# Minibinder mutations against a glycosyl hydrolase family 98 putative carbohydrate-binding module

The binder covers a surface made mostly of β-strands, where aromatic and leucine side chains lie among several arginines. This surface belongs to a glycosyl hydrolase family 98 putative carbohydrate-binding module domain-containing protein from Anaerocolumna, and the sequence here may be just one domain of it.

Target sequence: MERTQLLFRTAPGSQALSGGTTTTLTSDFPNGIAVFHYPIIRILFGNRTSSGSSVTFNLIMLQGPELIGRLDSVTLSPGESFTRTYEVPGLALIIDASNNGTSDSYVDAFLYGFGPNKDWNC

Starting 70-residue minibinder: MSKFTEEEIRELAPAFLVDADDPRFTSLDDALAQGFKTGRVTFNGKSYTLDEFEELTDAAQELAEEEEAQ

Structure prediction before any mutation:
Amino acid sequence: MERTQLLFRTAPGSQALSGGTTTTLTSDFPNGIAVFHYPIIRILFGNRTSSGSSVTFNLIMLQGPELIGRLDSVTLSPGESFTRTYEVPGLALIIDASNNGTSDSYVDAFLYGFGPNKDWNC
Amino acid sequence: MSKFTEEEIRELAPAFLVDADDPRFTSLDDALAQGFKTGRVTFNGKSYTLDEFEELTDAAQELAEEEEAQ
């Protein structure tokens, strides 16, 4: 039996992104969000309909302080959302978001883990 | 604290106790997607702003974690 674990989400009330800026959404976790215990992770990125600009989300793999690759890059217009499941994540992940325009945008990001966080079979 | 009924919270809590492909979790994904698109979420016949619905999911997740710890 597997269980959903919320590993990260943006602060309540959305994350505001000024035009032309890039923000590390996971910045409170300087070593990224640890995912190595979860065989499956799932993201949900959203750009709220109230936003003025498209936003590019990057899902980046870390090993210690080293960025070892980009797992995905997704550009969303205001009102769009994206979800995807990944089966072979790295050790830790960070999420950044770039506002591609000049108007403020408002985004949410969720990172879920699924799998044997309570695995009694090993 | 009185913003949501106990029933509202208990109806959503199971979404946080299931697999990624369970309808209860995928219904949560769909609800959030509608909220991004329109600013509002309809879930189990009730309407919320996206902010309200996200707060409800926080409460529901907290309840699920409490029940699992028992």
């Amino acid at each position: 039996m597997e269980r959903t674990q919320l590993l990260f989400r943006t602060a309540p009330g959305s994350q505001a992104l000024s035009g032309g800026t890039t923000t590390t959404l996971t910045s409170d976790f300087p070593n990224g969000i640890a995912v190595f215990h979860y065989p499956i992770i799932r993201i949900l990125f959203g750009n709220r309909t109230s936003s003025g600009s498209s936003v590019t989300f990057n899902l980046i793999m870390l090993q210690g302080p080293e960025l070892i690759g980009r797992l995905d890059s997704v550009t969303l217009s205001p009102g769009e959302s994206f979800t995807r499941t990944y089966e072979v994540p790295g050790l830790a992940l960070i999420i950044d978001a770039s506002n591609n325009g000049t108007s403020d945008s408002y985004v949410d990001a969720f990172l879920y883990g699924f799998g044997p966080n309570k695995d009694w079979n090993c | 604290m009185s913003k949501f009924t106990e029933e509202e919270i208990r109806e959503l809590a199971p979404a946080f106790l299931v697999d990624a492909d369970d309808p209860r979790f995928t219904s949560l994904d769909d609800a959030l997607a509608q909220g991004f698109k329109t600013g509002r979420v309809t879930f189990n016949g009730k309407s919320y702003t996206l902010d309200e619905f996200e707060e409800l999911t926080d409460a529901a997740q907290e309840l699920a974690e409490e029940e699992e710890a028992q």

All structures and binding changes described here are computational predictions rather than experimental observations. Each mutant is compared with its parent, the best design up to that point. Mutations are always in the binder, and target residues are marked as such.

## 1. Phe25 and Leu50

Changing phenylalanine 25 to leucine and leucine 50 to asparagine is predicted to weaken binding. In the parent, Phe25 in helix 2 nestles among target Thr4, Arg42, Tyr112 and Phe114, while Leu50 in helix 3 leans on target Arg48. The mutant cannot be placed reliably, though reduced nonpolar contact at either site is a plausible cause.

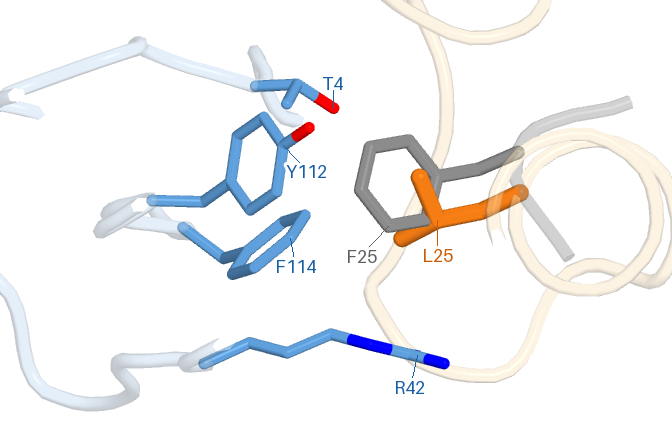
Phenylalanine 25 to leucine near target Thr4, Arg42, Tyr112 and Phe114, with the old side chain gray, the new one orange and target residues blue. Only one of the repeated predictions is pictured each time, with dashes for its possible hydrogen bonds; the text goes by what most predictions agree on, which may be fewer bonds.

## 2. Leu50 and Gln61

With leucine 50 to aspartate and glutamine 61 to methionine, the mutant is expected to be a much weaker binder. Its position on the target is uncertain. The parent's Gln61, in helix 3, rests against target Leu6. Aspartate could in principle pair with target Arg48, but like asparagine it is poorly suited to covering that arginine's hydrocarbon stem.

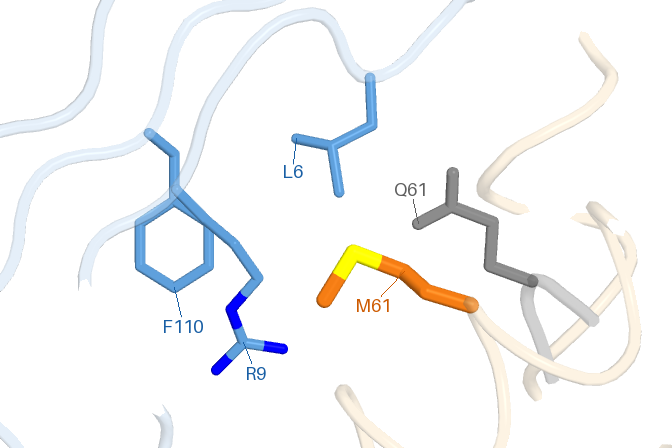
Glutamine 61 to methionine, with target Leu6, Arg9 and Phe110.

## 3. Leu12 and Ala20

Leucine 12 to alanine plus alanine 20 to proline leaves predicted binding about the same. Position 12, in helix 1, has no lasting target contact in either form. In the following loop, Pro20 keeps alanine's contact with target Phe114 and adds a backbone hydrogen bond to target Arg42, without evident benefit. The starting design remains the parent.

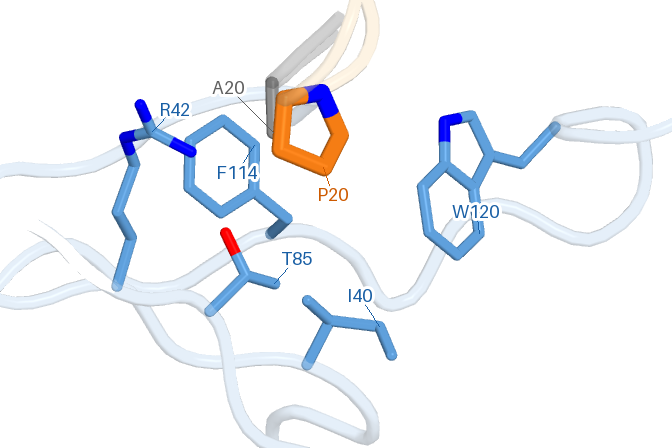
Alanine 20 to proline, with target Ile40, Arg42, Thr85 and Phe114.

## 4. Asp51 and Glu68

Aspartate 51 to glutamate and glutamate 68 to arginine together are predicted to weaken binding greatly. Both helix 3 residues form salt bridges in the parent, Asp51 with target Arg48 and Glu68 with target Arg3. No dependable binding mode emerges for the mutant. Arg68 may repel its former partner, and the longer Glu51 may fit poorly.

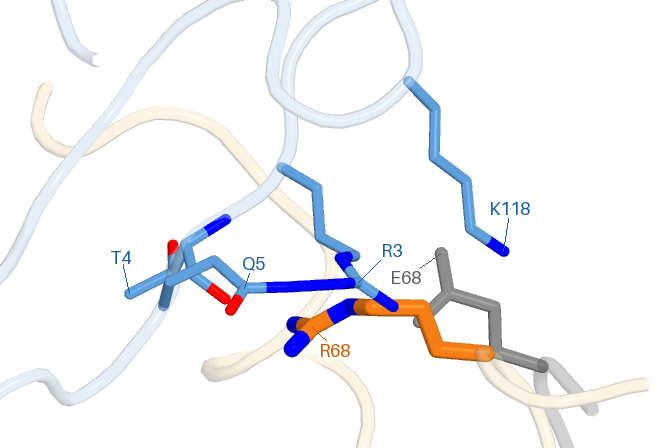
Glutamate 68 to arginine, laid onto the parent's pose, near target Arg3, Thr4 and Gln5.

## 5. Phe36 and Asp51

A much weaker binder is expected from phenylalanine 36 to tyrosine with aspartate 51 to tyrosine. The parent's Phe36, in helix 2, sits against target Leu44, Gly46, Arg48, Ser81 and Asp108, and its backbone hydrogen-bonds to that of target Thr49. The mutant's placement is unresolved. An added hydroxyl may crowd this site, and Tyr51 cannot form a salt bridge with target Arg48.

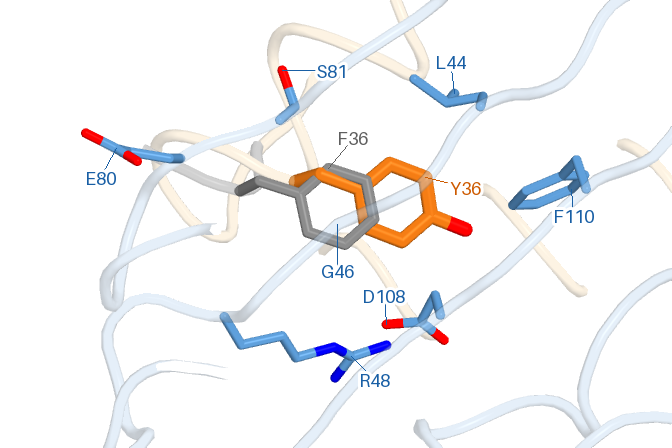
Phenylalanine 36 to tyrosine, with target Leu44, Gly46, Arg48, Ser81 and Asp108.

## 6. Leu17 and Glu68

Leucine 17 to glutamine and glutamate 68 to methionine make little difference to predicted binding. Loop position 17 only grazes the target's N-terminus either way. Met68 gives up the salt bridge but still lies against target Arg3, and binder Glu65 gains a hydrogen bond to target Gln5. The charge at 68 thus appears dispensable here, and the parent stands.

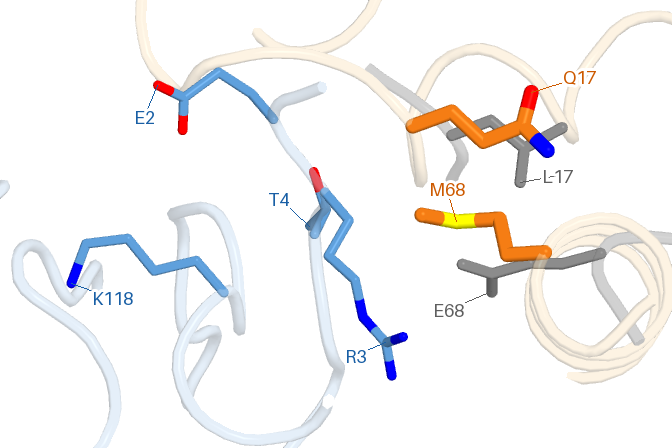
Glutamate 68 to methionine and leucine 17 to glutamine, with target Glu2, Arg3 and Thr4.

## 7. Phe16 and Phe36

Mutating phenylalanine 16 to tyrosine and phenylalanine 36 to asparagine is predicted to weaken binding sharply. In the parent, Phe16 in helix 1 contacts target Tyr112. The mutant has no trustworthy docked structure. Small, polar asparagine seems a poor substitute for the ring at 36, but the new hydroxyl at 16 could also be responsible.

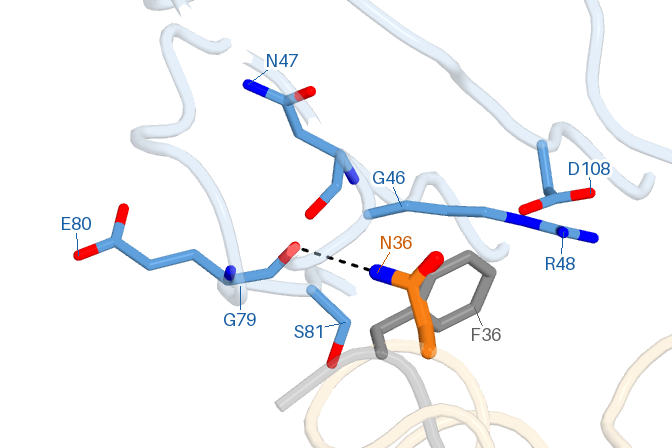
Phenylalanine 36 to asparagine, with target Gly46, Arg48, Ser81 and Asp108.

## 8. Asp19 and Glu54

The mutant carrying aspartate 19 to glutamate and glutamate 54 to aspartate is expected to be a far weaker binder. The parent's loop residue Asp19 lies near like-charged target Glu2. Glu54, in helix 3, forms salt bridges with target Arg9 and Arg48 and touches target Phe110, close to target Asp108. Both charges are preserved, so side-chain length may matter, but the modelled complex is too uncertain to tell.

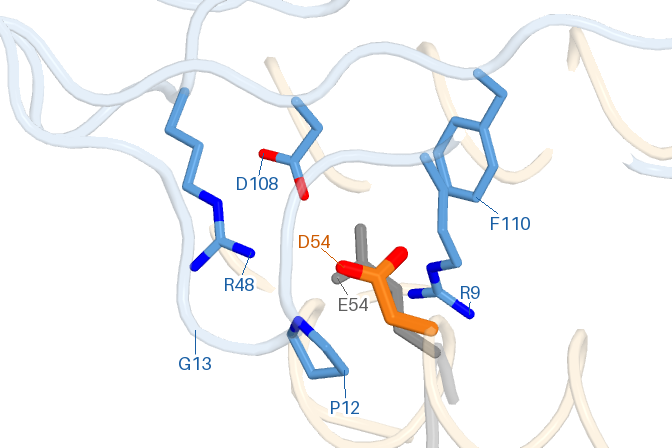
Glutamate 54 to aspartate, with target Arg9, Arg48, Asp108 and Phe110.

## 9. Phe25 and Glu54

Predicted binding is essentially unchanged by phenylalanine 25 to isoleucine and glutamate 54 to lysine. Ile25 loses target Tyr112 but retains the other neighbours. Lys54 sits near the like charges of target Arg9 and Arg48, yet pairs with target Asp108, hydrogen-bonds to target Thr10 and Ala11, and still touches target Phe110, as binder Leu32 now does too. This mixed-charge site seems to accept a long side chain of either sign. The parent is retained.

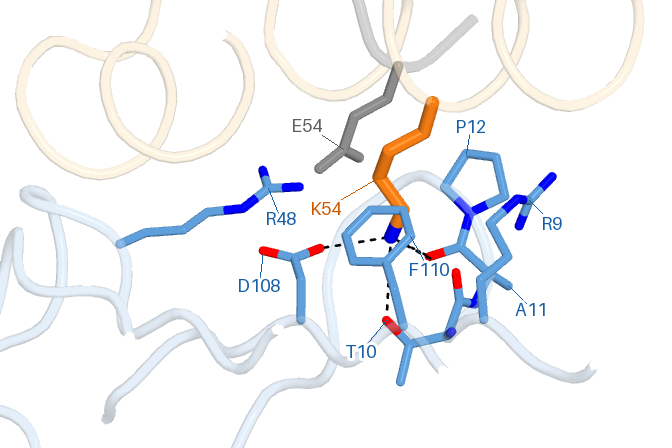
Glutamate 54 to lysine, with target Arg9, Thr10, Arg48, Asp108 and Phe110.

## 10. Phe16 and Phe36

Pairing phenylalanine 16 to tyrosine with phenylalanine 36 to leucine is predicted to weaken binding severely. The contacts of Phe16 with target Tyr112 and of Phe36 around target Gly46 cannot be followed, as the mutant's orientation is unclear. Leucine keeps position 36 nonpolar, so suspicion falls partly on Tyr16, shared with mutant 7 but never tested alone.

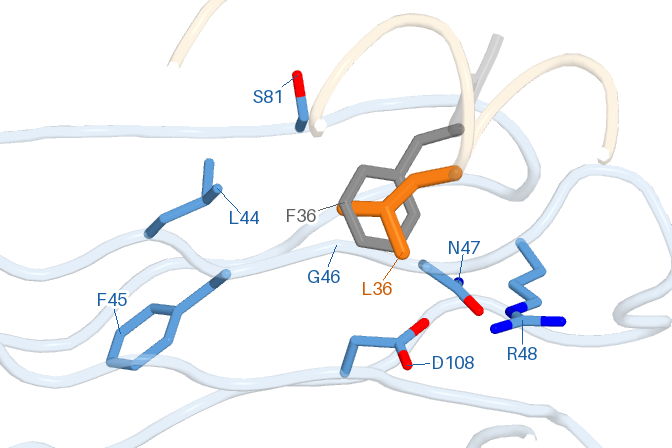
Phenylalanine 36 to leucine, with target Leu44, Gly46, Arg48 and Ser81.

## 11. Val18 and Leu28

Valine 18 to glycine with leucine 28 to methionine is predicted to strengthen binding. The contacts do not explain why: loop position 18 keeps its backbone hydrogen bond to target Thr4, and position 28 in helix 2 still only brushes target Tyr112. Glycine may let the loop settle more easily. Both mutations are carried forward in the new parent.

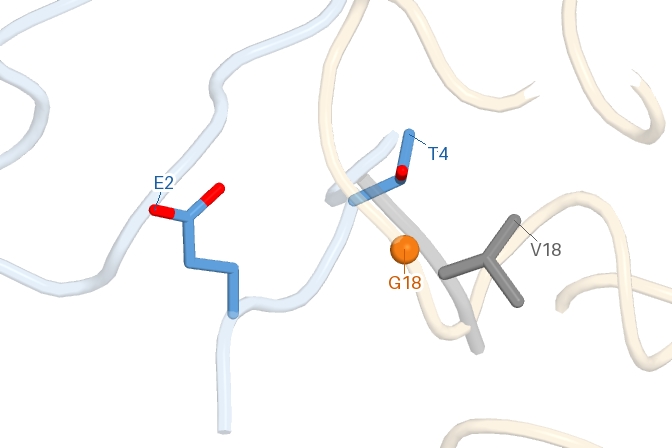
Valine 18 to glycine, with target Glu2 and Thr4.

## 12. Phe25 and Asp29

Phenylalanine 25 to valine and aspartate 29 to alanine give what is expected to be a much weaker binder. Both helix 2 residues meet target Arg42 in the parent, Phe25 by packing and Asp29 through a salt bridge. Although the mutant cannot be positioned with confidence, trimming both side chains probably leaves that arginine poorly partnered.

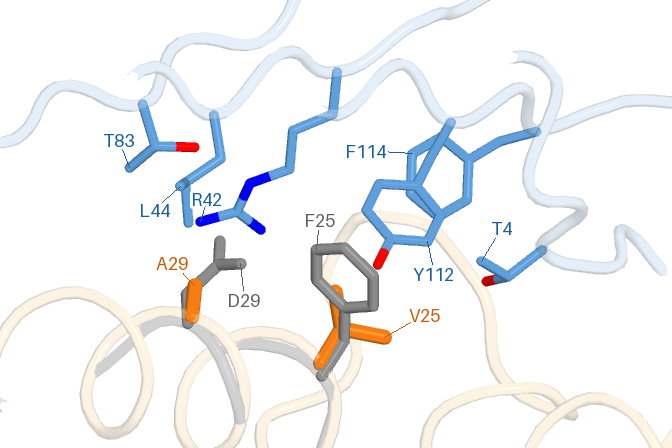
Phenylalanine 25 to valine and aspartate 29 to alanine, with target Thr4, Arg42, Tyr112 and Phe114.

## 13. Lys37 and Glu68

Together, lysine 37 to methionine and glutamate 68 to glycine are predicted to weaken binding. Position 37 in helix 2 keeps its backbone hydrogen bond to target Thr49. Gly68 loses both the salt bridge and the packing with target Arg3, and just skims target Met1. Since methionine was tolerated at 68, the lost packing may matter more than the lost charge.

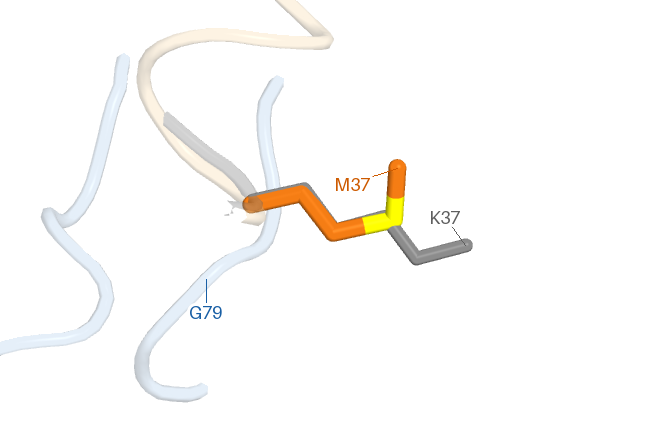
Lysine 37 to methionine, with target Gly79.

## 14. Phe36 and Thr57

With phenylalanine 36 to isoleucine and threonine 57 to valine, the design is expected to be a stronger binder. Ile36 keeps target Gly46, Ser81 and the Thr49 backbone bond, but loses target Leu44, Arg48 and Asp108. Val57, in helix 3, lightly touches target Leu6, where threonine had no steady contact. Binder Met28 and Leu32 now pack against target Tyr112 and Phe110 respectively, which may outweigh the losses. This mutant becomes the parent.

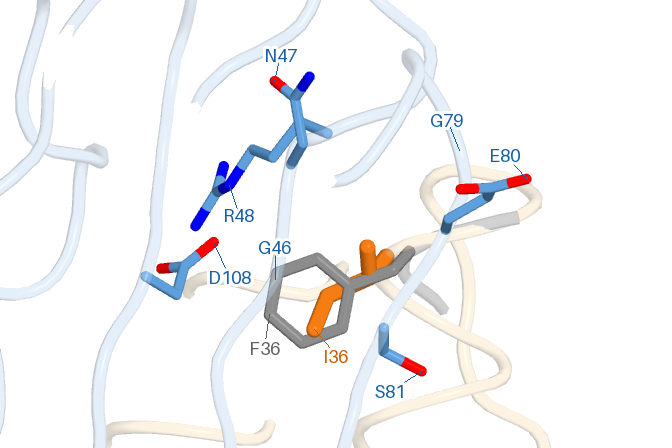
Phenylalanine 36 to isoleucine, with target Gly46, Arg48, Ser81 and Asp108.

## 15. Asp19 and Ile36

Aspartate 19 to proline combined with isoleucine 36 to phenylalanine is predicted to weaken binding substantially. Phe36 recovers its earlier contacts and binder Asp29 meets target Leu44, but binder Met28 and Leu32 lose their packing on the target's aromatic rings. Pro19 removes the like charge near target Glu2, yet makes only glancing contact with it and target Phe114. Proline may also constrain the loop unfavourably.

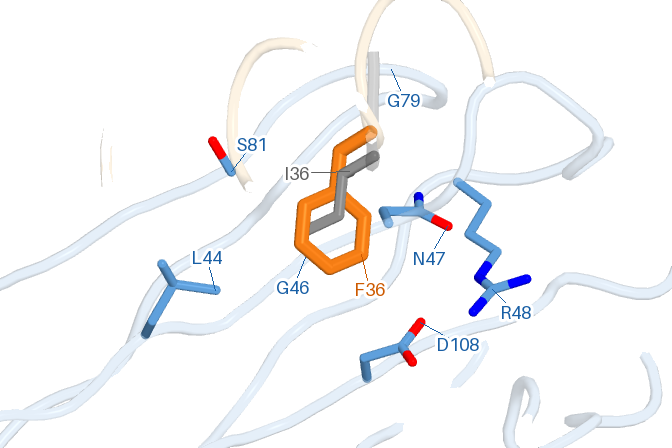
Isoleucine 36 to phenylalanine, with target Leu44, Gly46, Arg48, Ser81 and Asp108.

## 16. Asp29 and Glu55

A weaker binder is expected from aspartate 29 to methionine and glutamate 55 to aspartate. Met29 trades the salt bridge with target Arg42 for packing on target Leu44, and the backbone of binder Ala20 hydrogen-bonds to that arginine. Position 55 in helix 3 goes from no steady contact to a faint one with target Arg9. The missing salt bridge is the likeliest cause, consistent with mutant 12.

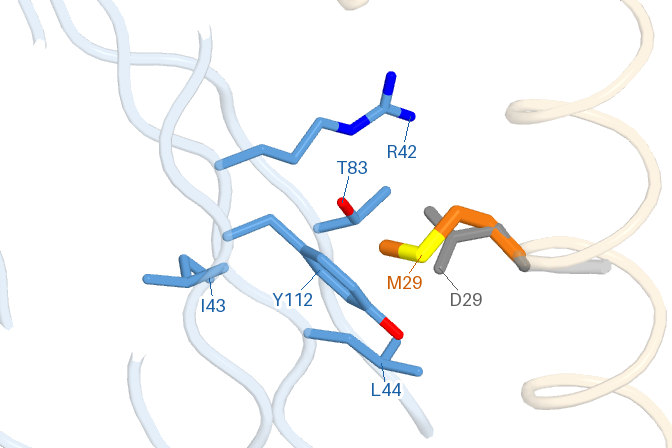
Aspartate 29 to methionine, with target Arg42, Leu44 and Thr83.

## 17. Ala20 and Ile36

Alanine 20 to isoleucine with isoleucine 36 to phenylalanine is predicted to strengthen binding. Whereas Ala20 touched target Phe114, Ile20 packs against target Ile40, Arg42 and Thr85, and its backbone hydrogen-bonds to target Thr4. Phe36 regains its broad contacts.

The binder's neighbouring residues rearrange: Asp19 gains a backbone hydrogen bond to target Thr4 and takes up the contact with target Phe114, which Phe25 loses. Phe16 gives up a backbone bond to target Thr4 but meets target Gln5. Mutant 15 shares this parent and Phe36, so the contrast points to the loop, though it cannot separate a benefit of Ile20 from a cost of Pro19. Both mutations are kept.

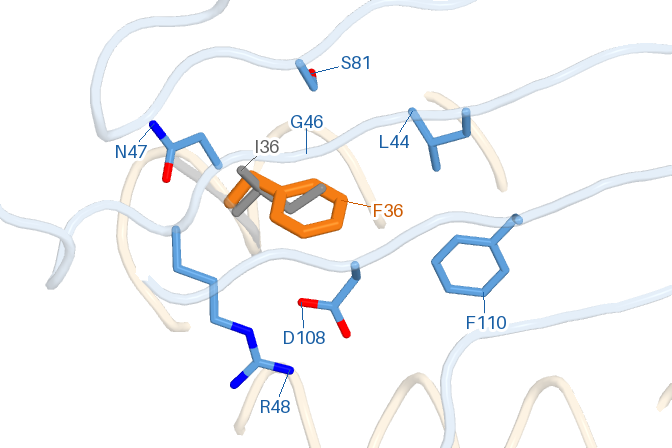
Isoleucine 36 to phenylalanine, with target Leu44, Gly46, Arg48, Asp108 and Phe110.

## The resulting design

Mutant 17 is the best overall and is expected to be a much stronger binder than the starting design. It differs from the start by Gly18, Ile20, Met28 and Val57.

Final sequence: MSKFTEEEIRELAPAFLGDIDDPRFTSMDDALAQGFKTGRVTFNGKSYTLDEFEELVDAAQELAEEEEAQ

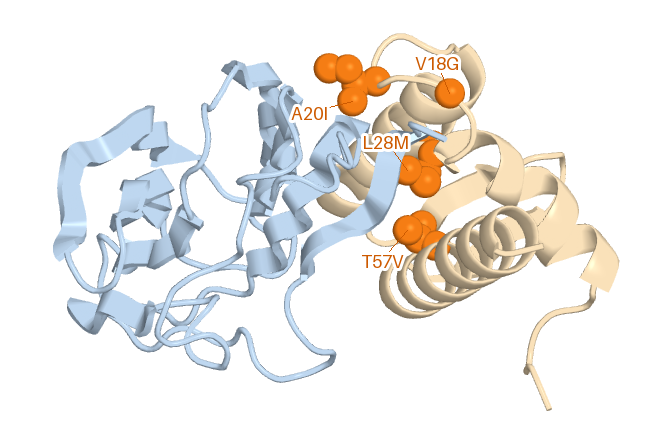
The whole final complex, with the target pale blue, the binder pale orange and side chains that differ from the start as orange spheres.

## What the target wants from a binder

The predictions favour a binder loop whose backbone at 18 to 20 hydrogen-bonds to target Thr4, with glycine at 18 and isoleucine at 20 reaching toward target Ile40 and Thr85. They also favour nonpolar cover for target Tyr112, Phe110 and Leu44, supplied by binder Phe16, Phe25, Met28 and Leu32. Phenylalanine or isoleucine suits position 36, beside target Gly46 and Ser81.

The target's arginines are best met with both charge and packing: binder Asp29 at Arg42, Leu50 and Asp51 at Arg48, and Glu54 and Asp58 at Arg9. Long side chains appear to suit 54 and 68, even without a negative charge.

Changes to avoid on these predictions include tyrosine at 16, replacing the aspartate at 19, 29 or 51, small polar residues at 36 or 50, and arginine or glycine at 68. Every mutation came with a partner, so these single-position preferences remain inferences.